# Side-chain preferences at a minibinder interface with a NeuD-family acetyltransferase

The surface covered by the binder centres on strands near the target's C-terminus, where hydrophobic side chains lie beside basic residues and accessible backbone groups, with loops forming the rim. The target is a sugar O-acyltransferase of the sialic acid O-acetyltransferase NeuD family, from Arcobacteraceae, and the binder is a helical miniprotein of 63 residues.

Target sequence: MMNEKKIIILGTGGNCIDILDAINEINLIRQTYKIIGFLDDDISKLGKEYYGIKVLGGLNKAKEFKSTYFVNGIGSPNNFWKKEVILNKLNISLEWFETIIHPTASVSKLATVGKGSVILQNTTIASNVKIGNHVMILPNCVINHDDIIEDYVSITSGVCVSGGVVIKESSYIGSGSTIIGNIIINKNALIGMGSVVLKDVEKNSIVVGNPAKFLKRLNITTI

Starting binder sequence: SSLLDEIIELLEENANDELTEDLLQAFQDAKNGKGNPDFPDDFDPDDEDQLRAMLAMLMEMFQ

Here is the predicted structure of the unmutated complex.
């Protein structure tokens, strides 16, 4: 017996439209989801429609939807460190967050992927990789063997993570970055677009360039 | 430098949160010859390669 899962996408940015597209591709293979709408706190988006799917209101409306799963589309360079706080304000239990894996992604059967995570087109997740909760991995990434990607990490397009890397909570990896194996990218790190990371990155740090160099400490309010 | 000015101008036009306001202050400090404790001791406001990489990151952030 097939029960369609009711699903709402959190956010309306371009990555959220790509999540919508991924859900549609999943449904073409096997009808799995019924898309109810988007939620976004940007009031200018209210009532807008993207490919036949309406923006229903702000994130605070999430609790009004019963028996409904949520796909987390929240994550940008401007709020990457706030994902946990934003999501906790919803008061939605983790089991109601759906993991979306694009059909073209290659996920090893020896890997694990947490709840509320998103893995987009043509991304490879290799053996013994552990992906946490609320992780976003954009298209064309390679997450090599034995990598650990902790909760709330954002990995943007075209990133190559070599084997045995640990990327700790709430870090943001800019598009086209390459990370050498067997290092630790610590909590709340911001890796600039196109960086070549050759050594550990300290928590709350911005690194940029090829080779990536420490630029600045982040002064951000966390939990 | 003109890269430092470009970074500051981009931040002035777009900064609206805790992160981007902190960045704006740090680069303004650098332009004014002030120290900022969040930069490394060897921060060089004339390092064009690093400033270009930083500018690229900001441009992506604000698009």
């Amino acid at each position: 017996m097939m029960n369609e899962k009711k699903i709402i996408i959190l956010g309306t940015g371009g990555n959220c439209i790509d999540i919508l597209d991924a859900i549609n591709e999943i449904n073409l293979i096997r009808q799995t989801y019924k898309i109810i709408g988007f939620l976004d706190d940007d009031i200018s988006k209210l009532g807008k429609e993207y490919y036949g799917i309406k923006v229903l209101g702000g994130l605070n409306k999430a609790k009004e939807f019963k028996s409904t799963y949520f796909v987390n589309g929240i994550g940008s360079p401007n709020n990457f460190w706030k994902k946990e706080v934003i999501l906790n304000k919803l008061n939605i239990s983790l089991e109601w967050f759906e993991t979306i894996i694009h059909p073209t992604a290659s996920v090893s059967k020896l890997a694990t992927v947490g709840k509320g995570s998103v893995i987009l087109q043509n991304t490879t997740i290799a053996s013994n990789v552990k992906i946490g909760n609320h992780v976003m991995i954009l298209p064309n990434c390679v997450i090599n063997h034995d990598d650990i990607i902790e909760d709330y990490v954002s990995i943007t397009s075209g990133v190559c993570v070599s084997g045995g890397v640990v990327i700790k909570e709430s870090s943001y990896i800019g598009s086209g970055s390459t990370i050498i194996g067997n290092i630790i990218i610590n909590k709340n790190a911001l890796i600039g677009m196109g960086s070549v990371v050759l050594k550990d990155v300290e928590k709350n740090s911005i690194v940029v360039g090829n080779p990536a160099k420490f630029l600045k400490r982040l002064n951000i309010t966390t939990i | 430098s003109s890269l430092l000015d470009e970074i500051i101008e981009l931040l002035e036009e777009n900064a609206n949160d805790e992160l981007t306001e902190d960045l704006l202050q740090a680069f303004q400090d650098a332009k004014n010859g002030k120290g900022n404790p969040d930069f490394p001791d060897d921060f060089d406001p004339d390092d064009e390669d690093q400033l270009r990489a930083m500018l690229a990151m900001l441009m992506e952030m604000f698009q």

All structures and effects described here come from computation, and none has been confirmed by experiment.

Initially, the binder's second helix meets target Trp81, Lys216 and the tail from Asn219 to Thr221. The following loop runs along target Phe214 to Arg217, and the third helix reaches from target Leu215 across Val208 and Leu190 to Pro77. Each mutant is made from, and compared with, the best design so far, termed the incumbent.

## 1. L19W, F39I, A56F and E60Y

Together, L19W, F39I, A56F and E60Y give binding that is predicted to be far looser than the incumbent's. Beforehand, binder Leu19 rests on target Trp81, Phe39 lies against target Leu215 and Lys216, Ala56 grazes target Met193, and Glu60 hydrogen-bonds to target Ser175. Three new aromatic rings may crowd the interface, but the mutant cannot be placed reliably enough to tell.

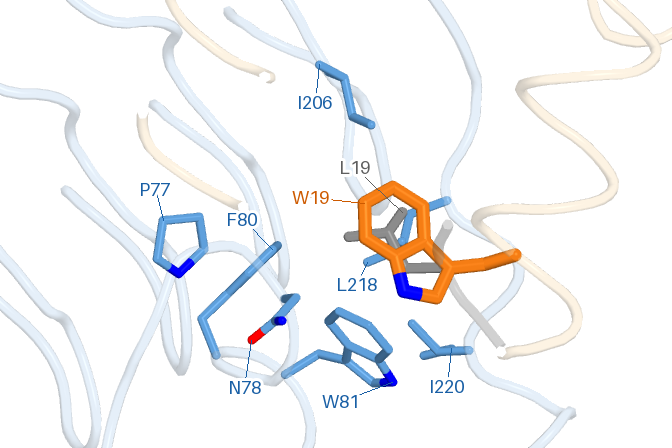
L19W near target Trp81, Leu218 and Ile220, with the old side chain gray, the new one orange and target residues blue. Each close-up shows one of several predicted models, with close polar atoms joined by dashes; the text goes by what most predictions agree on, which may be fewer bonds.

## 2. D38K and F62I

The D38K/F62I mutant shows much poorer predicted binding. Binder Asp38 ordinarily forms a salt bridge with target Lys216 and a backbone hydrogen bond with target Arg217, while Phe62 only brushes target Asn78. A lysine could be repelled by those basic neighbours, although no dependable arrangement emerges and F62I may contribute.

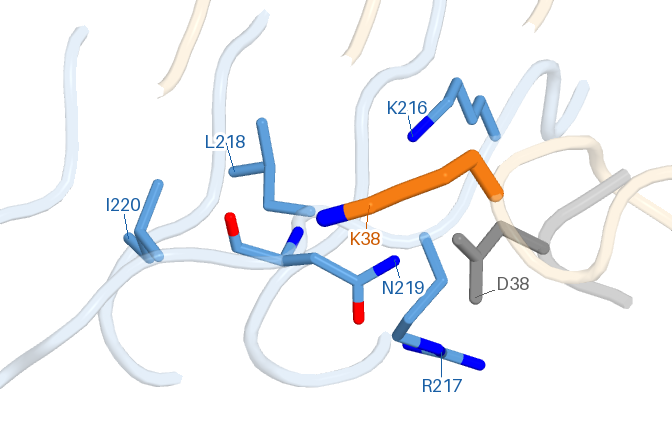
D38K, laid onto the incumbent's pose, beside target Lys216 and Arg217.

## 3. F39L

With F39L introduced, the computed affinity falls sharply. Binder Phe39 contacts target Leu215 and Lys216, whereas leucine retains only Lys216. Binder Gln50 also loses its hydrogen bond to the target's Phe214 backbone, though Glu60 gains one to the target's Ser175 backbone. Reduced coverage of Leu215 plausibly accounts for the cost in this background.

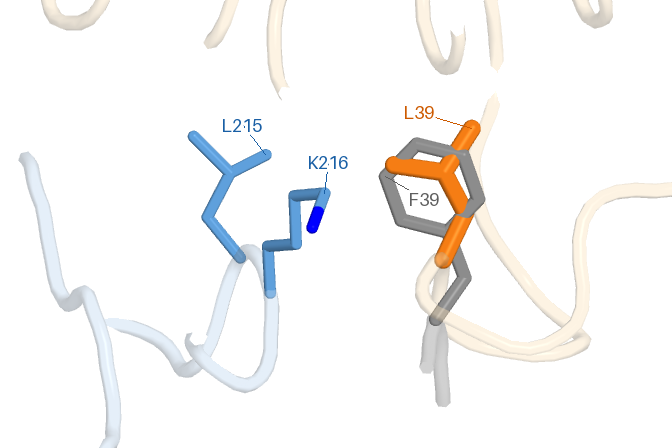
F39L with target Leu215 and Lys216.

## 4. A53G

The prediction for A53G is much poorer binding. In the binder's third helix, Ala53 sits against target Val208, which glycine scarcely reaches. Removing the methyl group, with nothing added nearby to compensate, probably leaves this hydrophobic patch less well covered.

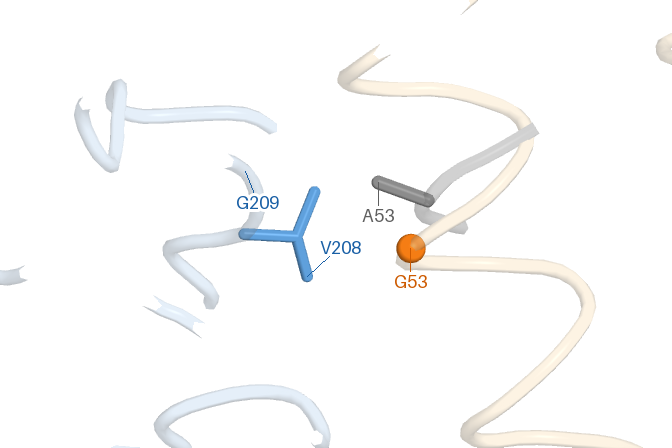
A53G opposite target Val208 and Gly209.

## 5. M61P

M61P is expected to bind far more loosely than the incumbent. Binder Met61 lies against target Pro77, and the mutant has no trustworthy placement. Proline lacks the amide hydrogen used in helical hydrogen bonding, so it may distort the end of the third helix as well as remove the methionine contact.

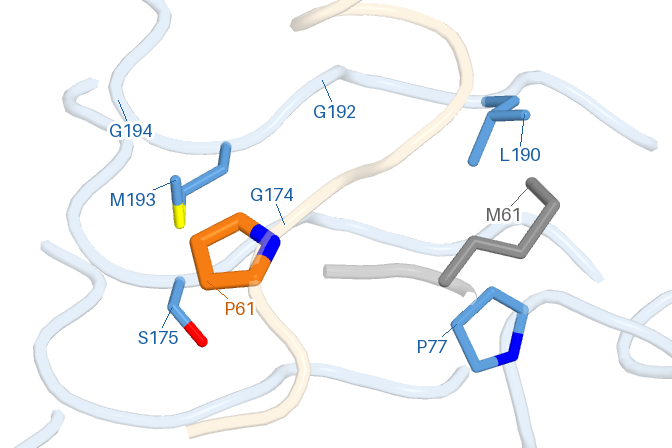
M61P, superimposed on the incumbent's pose, near target Pro77, Ser175 and Met193.

## 6. P40S

The P40S mutant shows better predicted binding and becomes the incumbent. Pro40 in the binder's loop contacts target Phe214; serine keeps this contact and adds both packing and a backbone-to-backbone hydrogen bond with target Leu215. The likely advantage is serine's amide hydrogen, which lets the loop pair with the target strand. The gain comes despite the loss of binder Asp38's salt bridge to target Lys216 and Gln50's hydrogen bond to target Phe214.

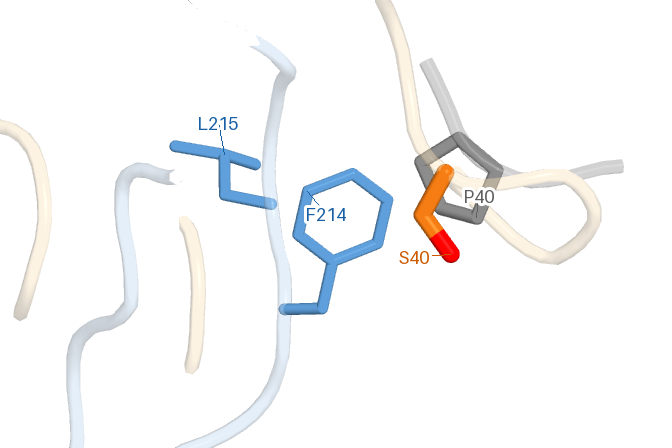
P40S alongside target Phe214 and Leu215.

## 7. D38Y, Q50M, M54F and E60L

With D38Y, Q50M, M54F and E60L introduced, modelled affinity drops steeply. In the incumbent, Asp38 adjoins target Lys216 and Arg217, Gln50 and Met54 meet target Leu215, and Glu60 hydrogen-bonds to target Ser175. Lost polar groups and added bulk are both possible causes, but the mutant's position is too uncertain to separate them.

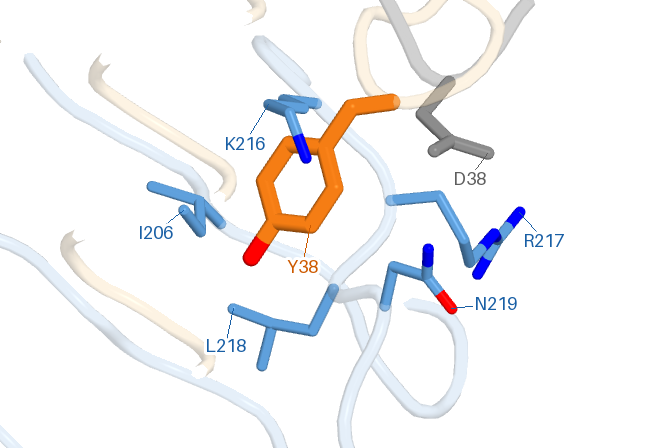
D38Y, overlaid on the incumbent's pose, near target Lys216, Arg217 and Asn219.

## 8. F27Y

For F27Y, the computed outcome is poorer binding. Either ring at this position in the binder's second helix makes only marginal contact with target Leu215. The salt bridge between binder Asp47 and target Lys213 disappears, which may matter, but the local contacts do not explain the hydroxyl's effect.

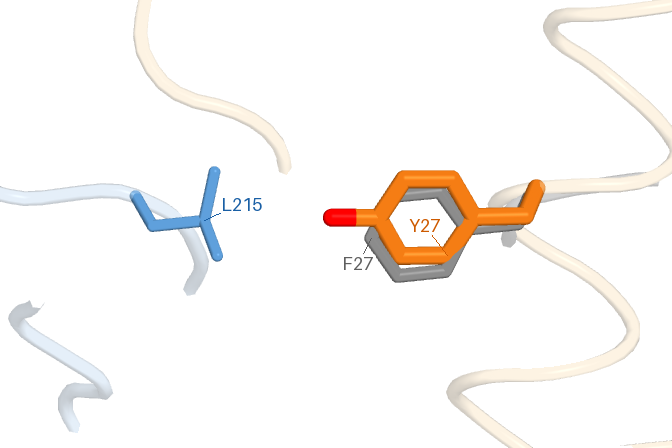
F27Y with target Leu215.

## 9. M61R

M61R is predicted to make the complex far looser. Arginine preserves binder Met61's contact with target Pro77 and adds hydrogen bonds to that residue's backbone and to target Asn78. These extra bonds may fail to repay the cost of drawing a charged group out of water.

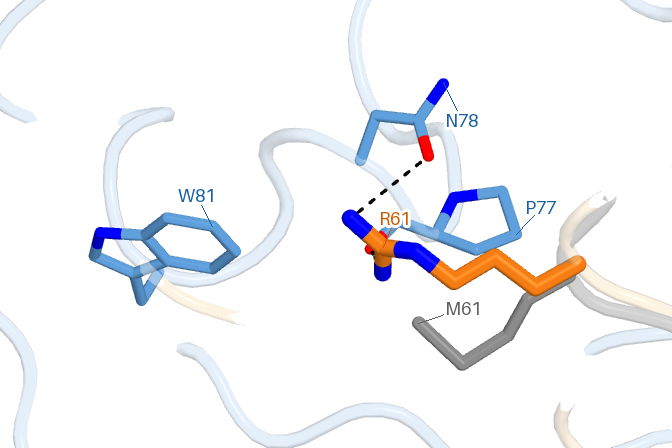
M61R near target Pro77, Asn78 and Trp81.

## 10. L19M and Q50V

The L19M/Q50V mutant shows much weaker modelled binding. Binder Met19 keeps leucine's contacts with target Trp81 and Ile220 and extends to Phe80 and Leu218. Binder Val50, however, largely withdraws from target Leu215, and Asp47 loses its salt bridge to target Lys213. Those losses may outweigh the wider reach of methionine, though neither substitution is tested alone.

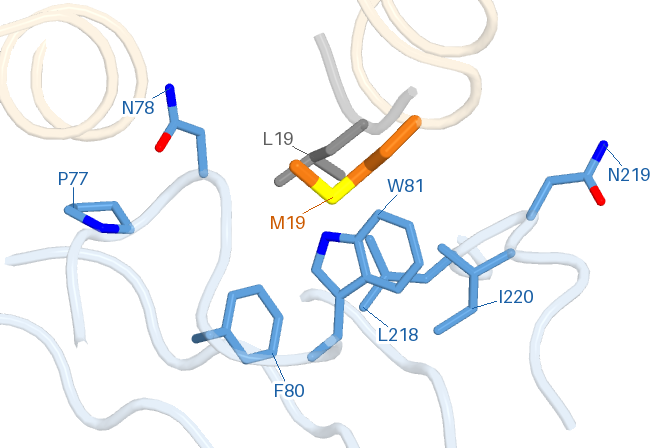
L19M among target Phe80, Trp81, Leu218 and Ile220.

## 11. E18M, L23S, S40L and M54Y

With E18M, L23S, S40L and M54Y in place, predicted affinity falls greatly. The incumbent's Glu18 hydrogen-bonds to target Thr221, its Leu23 contacts target Lys216, and its Ser40 and Met54 both engage target Leu215. Methionine is a poor stand-in for glutamate's polar group, but without a credible bound structure the cause remains unresolved.

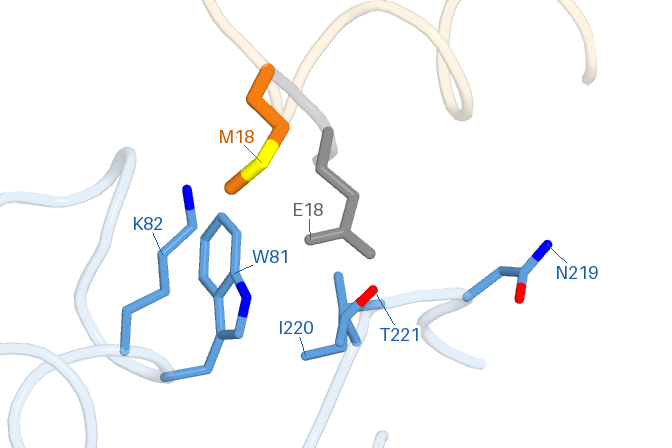
E18M, laid onto the incumbent's pose, near target Ile220 and Thr221.

## 12. F39T

The prediction for F39T is much poorer binding. Threonine makes no lasting contact where binder Phe39 covered target Leu215 and Lys216. Binder Leu23 and Asp38 also lose their packing against Lys216, and Leu19 leaves target Ile220. New hydrogen bonds from binder Asp17 and Gln50 apparently cannot compensate, suggesting that position 39 needs a larger, nonpolar side chain.

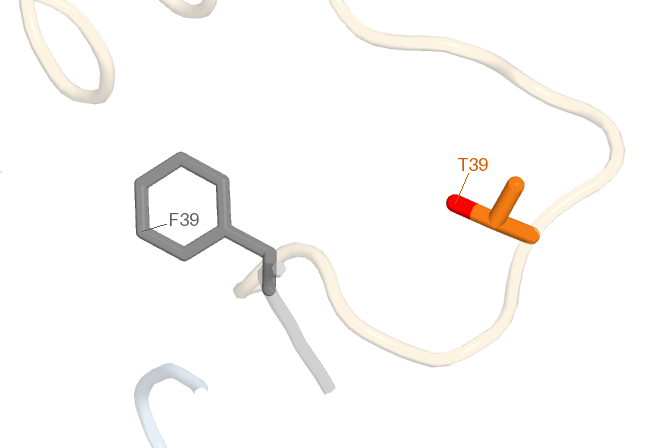
F39T, with the old binder laid onto the new pose and no target residue close enough to draw.

## 13. L23I and M54V

The pair L23I and M54V is expected to tighten binding, and both are carried forward with P40S. Binder residue 23 shifts from target Lys216 to Ile206, while Val54 maintains methionine's contact with target Leu215. Binder Phe27 now settles against Leu215 too, although Asp38 loses contact with target Lys216. The branched side chains may fit the hydrophobic strand surface more closely, but the credit belongs to the pair.

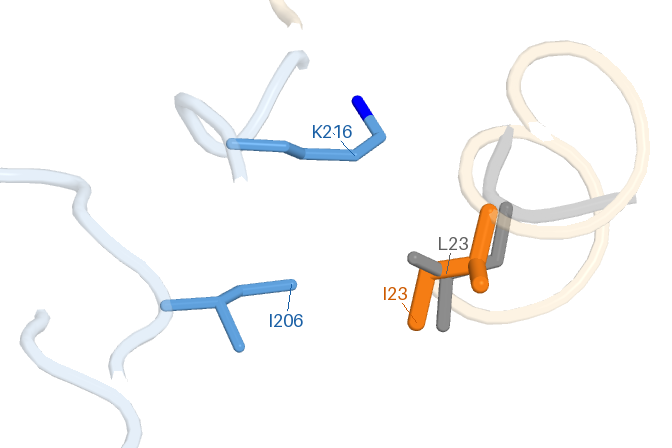
L23I with target Ile206 and Lys216.

## 14. D38L and S40F

The D38L/S40F mutant shows far poorer computed binding. Binder Asp38 and Ser40 form backbone hydrogen bonds with target Arg217 and Leu215, respectively. Leucine and phenylalanine could in principle do the same, so their bulk may instead hinder the loop's approach; no reliable geometry is available to check this.

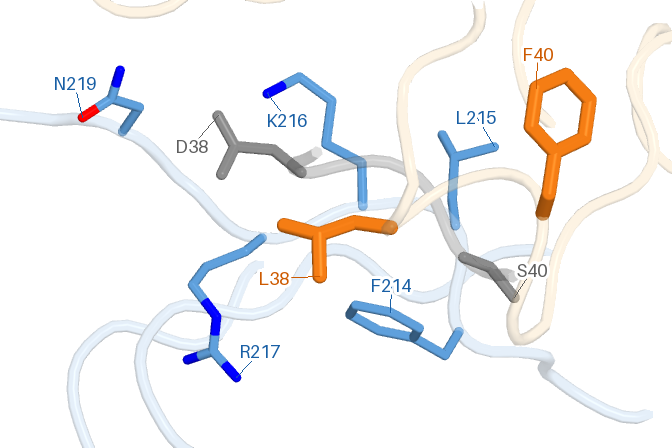
D38L and S40F, overlaid on the incumbent's pose, along target Phe214 to Arg217.

## 15. D22V, S40F, A56F and M61Y

With D22V, S40F, A56F and M61Y introduced, expected affinity declines steeply, and the binding mode is undetermined. Valine cannot reproduce binder Asp22's salt bridge to target Lys216 or its hydrogen bond to the target's Asn219 backbone. The other substitutions put rings where the binder approached target Leu215, Met193 and Pro77, so crowding may compound the loss of charge.

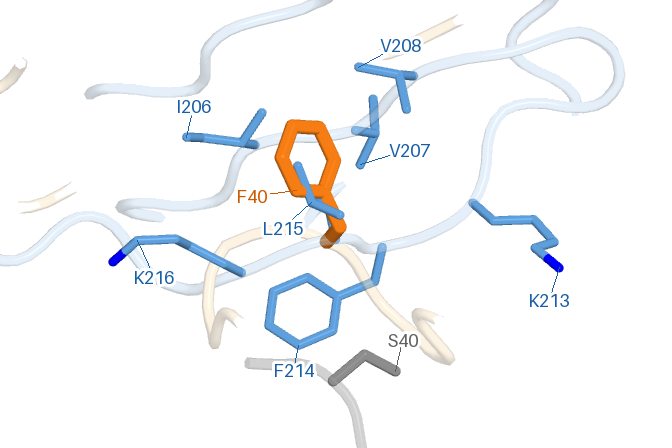
S40F, superimposed on the incumbent's pose, near target Phe214, Leu215 and Lys216.

## 16. D38G, F39Y, F43V and M61L

For D38G, F39Y, F43V and M61L, the modelled outcome is much poorer binding. Binder residues 38 and 39 disengage from the target strand, Val43 only skims target Leu215, and Ser40 loses its backbone bond there. Binder Phe27's packing and Asp47's salt bridge also go. Leu61 still meets target Pro77 and Gln50 regains its bond to target Phe214, so release of the loop seems the likelier cause.

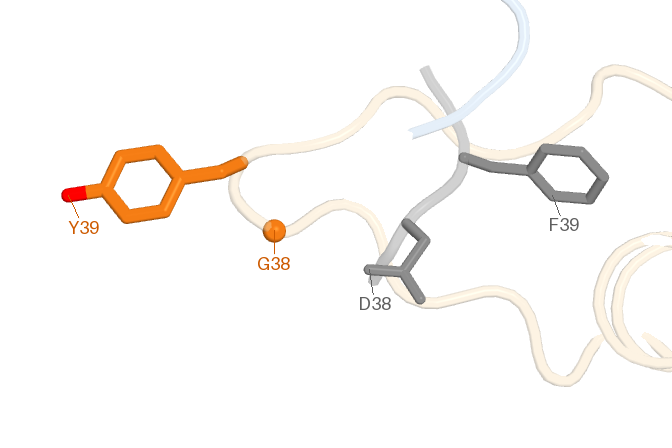
D38G and F39Y, with the old binder laid onto the new pose and no target residue near enough to show.

## 17. F27L, F39L, Q50F and A53G

Combined, F27L, F39L, Q50F and A53G are predicted to give tighter binding, and this mutant becomes the incumbent. Where binder Gln50 had only glancing contacts, Phe50 lies against target Val208, Lys213 and Leu215. Binder Leu39 keeps target Leu215 but gives up Lys216, Leu27 loses steady contact, and Gly53 merely brushes target Val208 and Gly209.

F39L and A53G were each strongly unfavourable alone in the starting design. The new ring may cover surface that Ala53 vacates, but its contribution is not isolated, and the substitutions retained earlier may also matter.

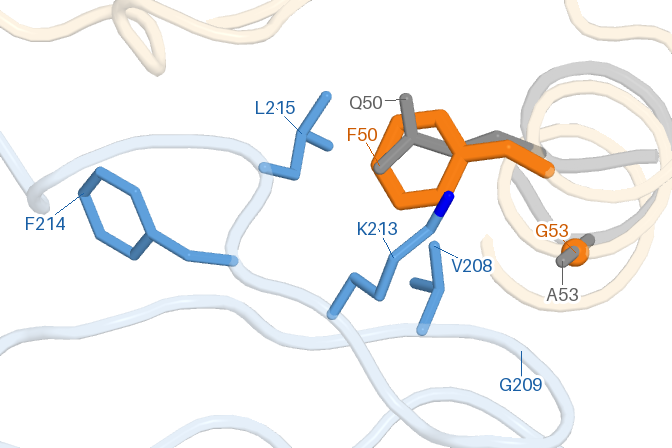
Q50F and A53G facing target Val208, Gly209, Lys213 and Leu215.

## 18. D22H, F50V, M57V and M61N

The D22H/F50V/M57V/M61N mutant shows far weaker predicted binding. It removes the binder's acidic partner for target Lys216 and shortens three hydrophobic side chains, including Met57, which spans target Leu190, Gly192, Ile206 and Val208. Both charge pairing and packing probably suffer, although no convincing complex is obtained.

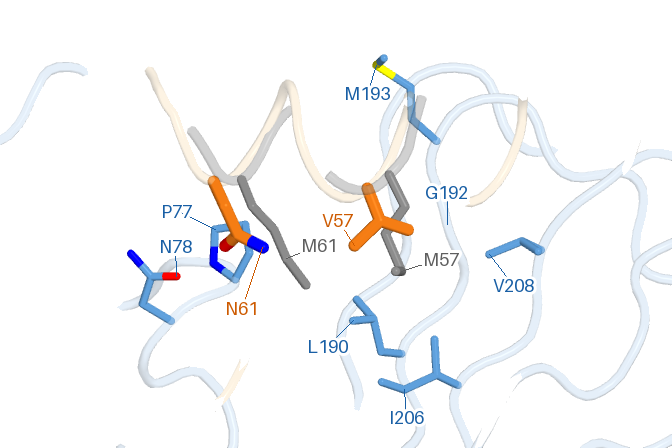
M57V and M61N near target Pro77, Leu190, Ile206 and Val208.

## The resulting design and the target's preferences

The best design is mutant 17, which carries L23I, F27L, F39L, P40S, Q50F, A53G and M54V. Its interface is modelled with confidence, and its predicted binding is far better than that of the starting design.

Final binder sequence: SSLLDEIIELLEENANDELTEDILQALQDAKNGKGNPDLSDDFDPDDEDFLRGVLAMLMEMFQ

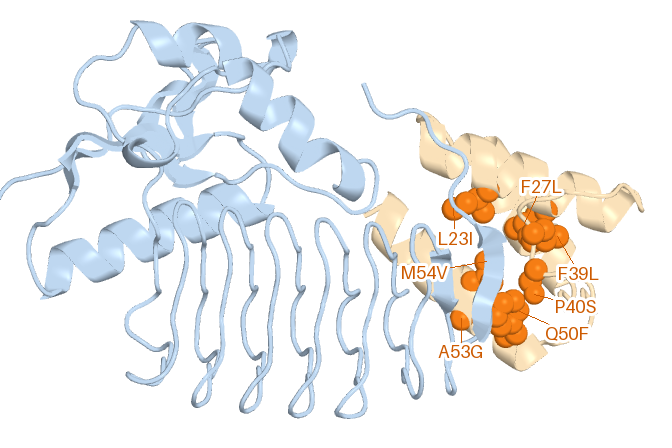
The final complex, with the target pale blue, the binder pale orange and side chains that differ from the start as orange spheres.

The predictions favour hydrophobic coverage of target Ile206, Val208 and Leu215. Binder Leu39, Phe43, Phe50 and Val54 gather around Leu215, Ile23 and Met57 meet Ile206, and Phe50 and Met57 cover Val208. They also favour a loop that pairs with the target's backbone at Leu215 and Arg217, with a small residue bearing an amide hydrogen at binder position 40.

Around this centre, the favoured design keeps acidic side chains: Asp22 and Asp47 pair with target Lys216 and Lys213, while Asp17, Glu18, Asp38 and Glu60 hydrogen-bond to target Asn78, Thr221, Asn219 and Ser175, respectively. None of these is tested individually. Beside target Pro77, binder position 61 fares much better with methionine than with proline or arginine.

The predictions discourage a short polar residue at binder position 39 and tyrosine at 27. Bulky replacements at 38 or 40 and valine at 50 also appear unfavourable, though only in combinations. Shrinking residue 39 or 53 is costly alone yet tolerated in a repacked interface, so these side chains are best chosen together with their neighbours.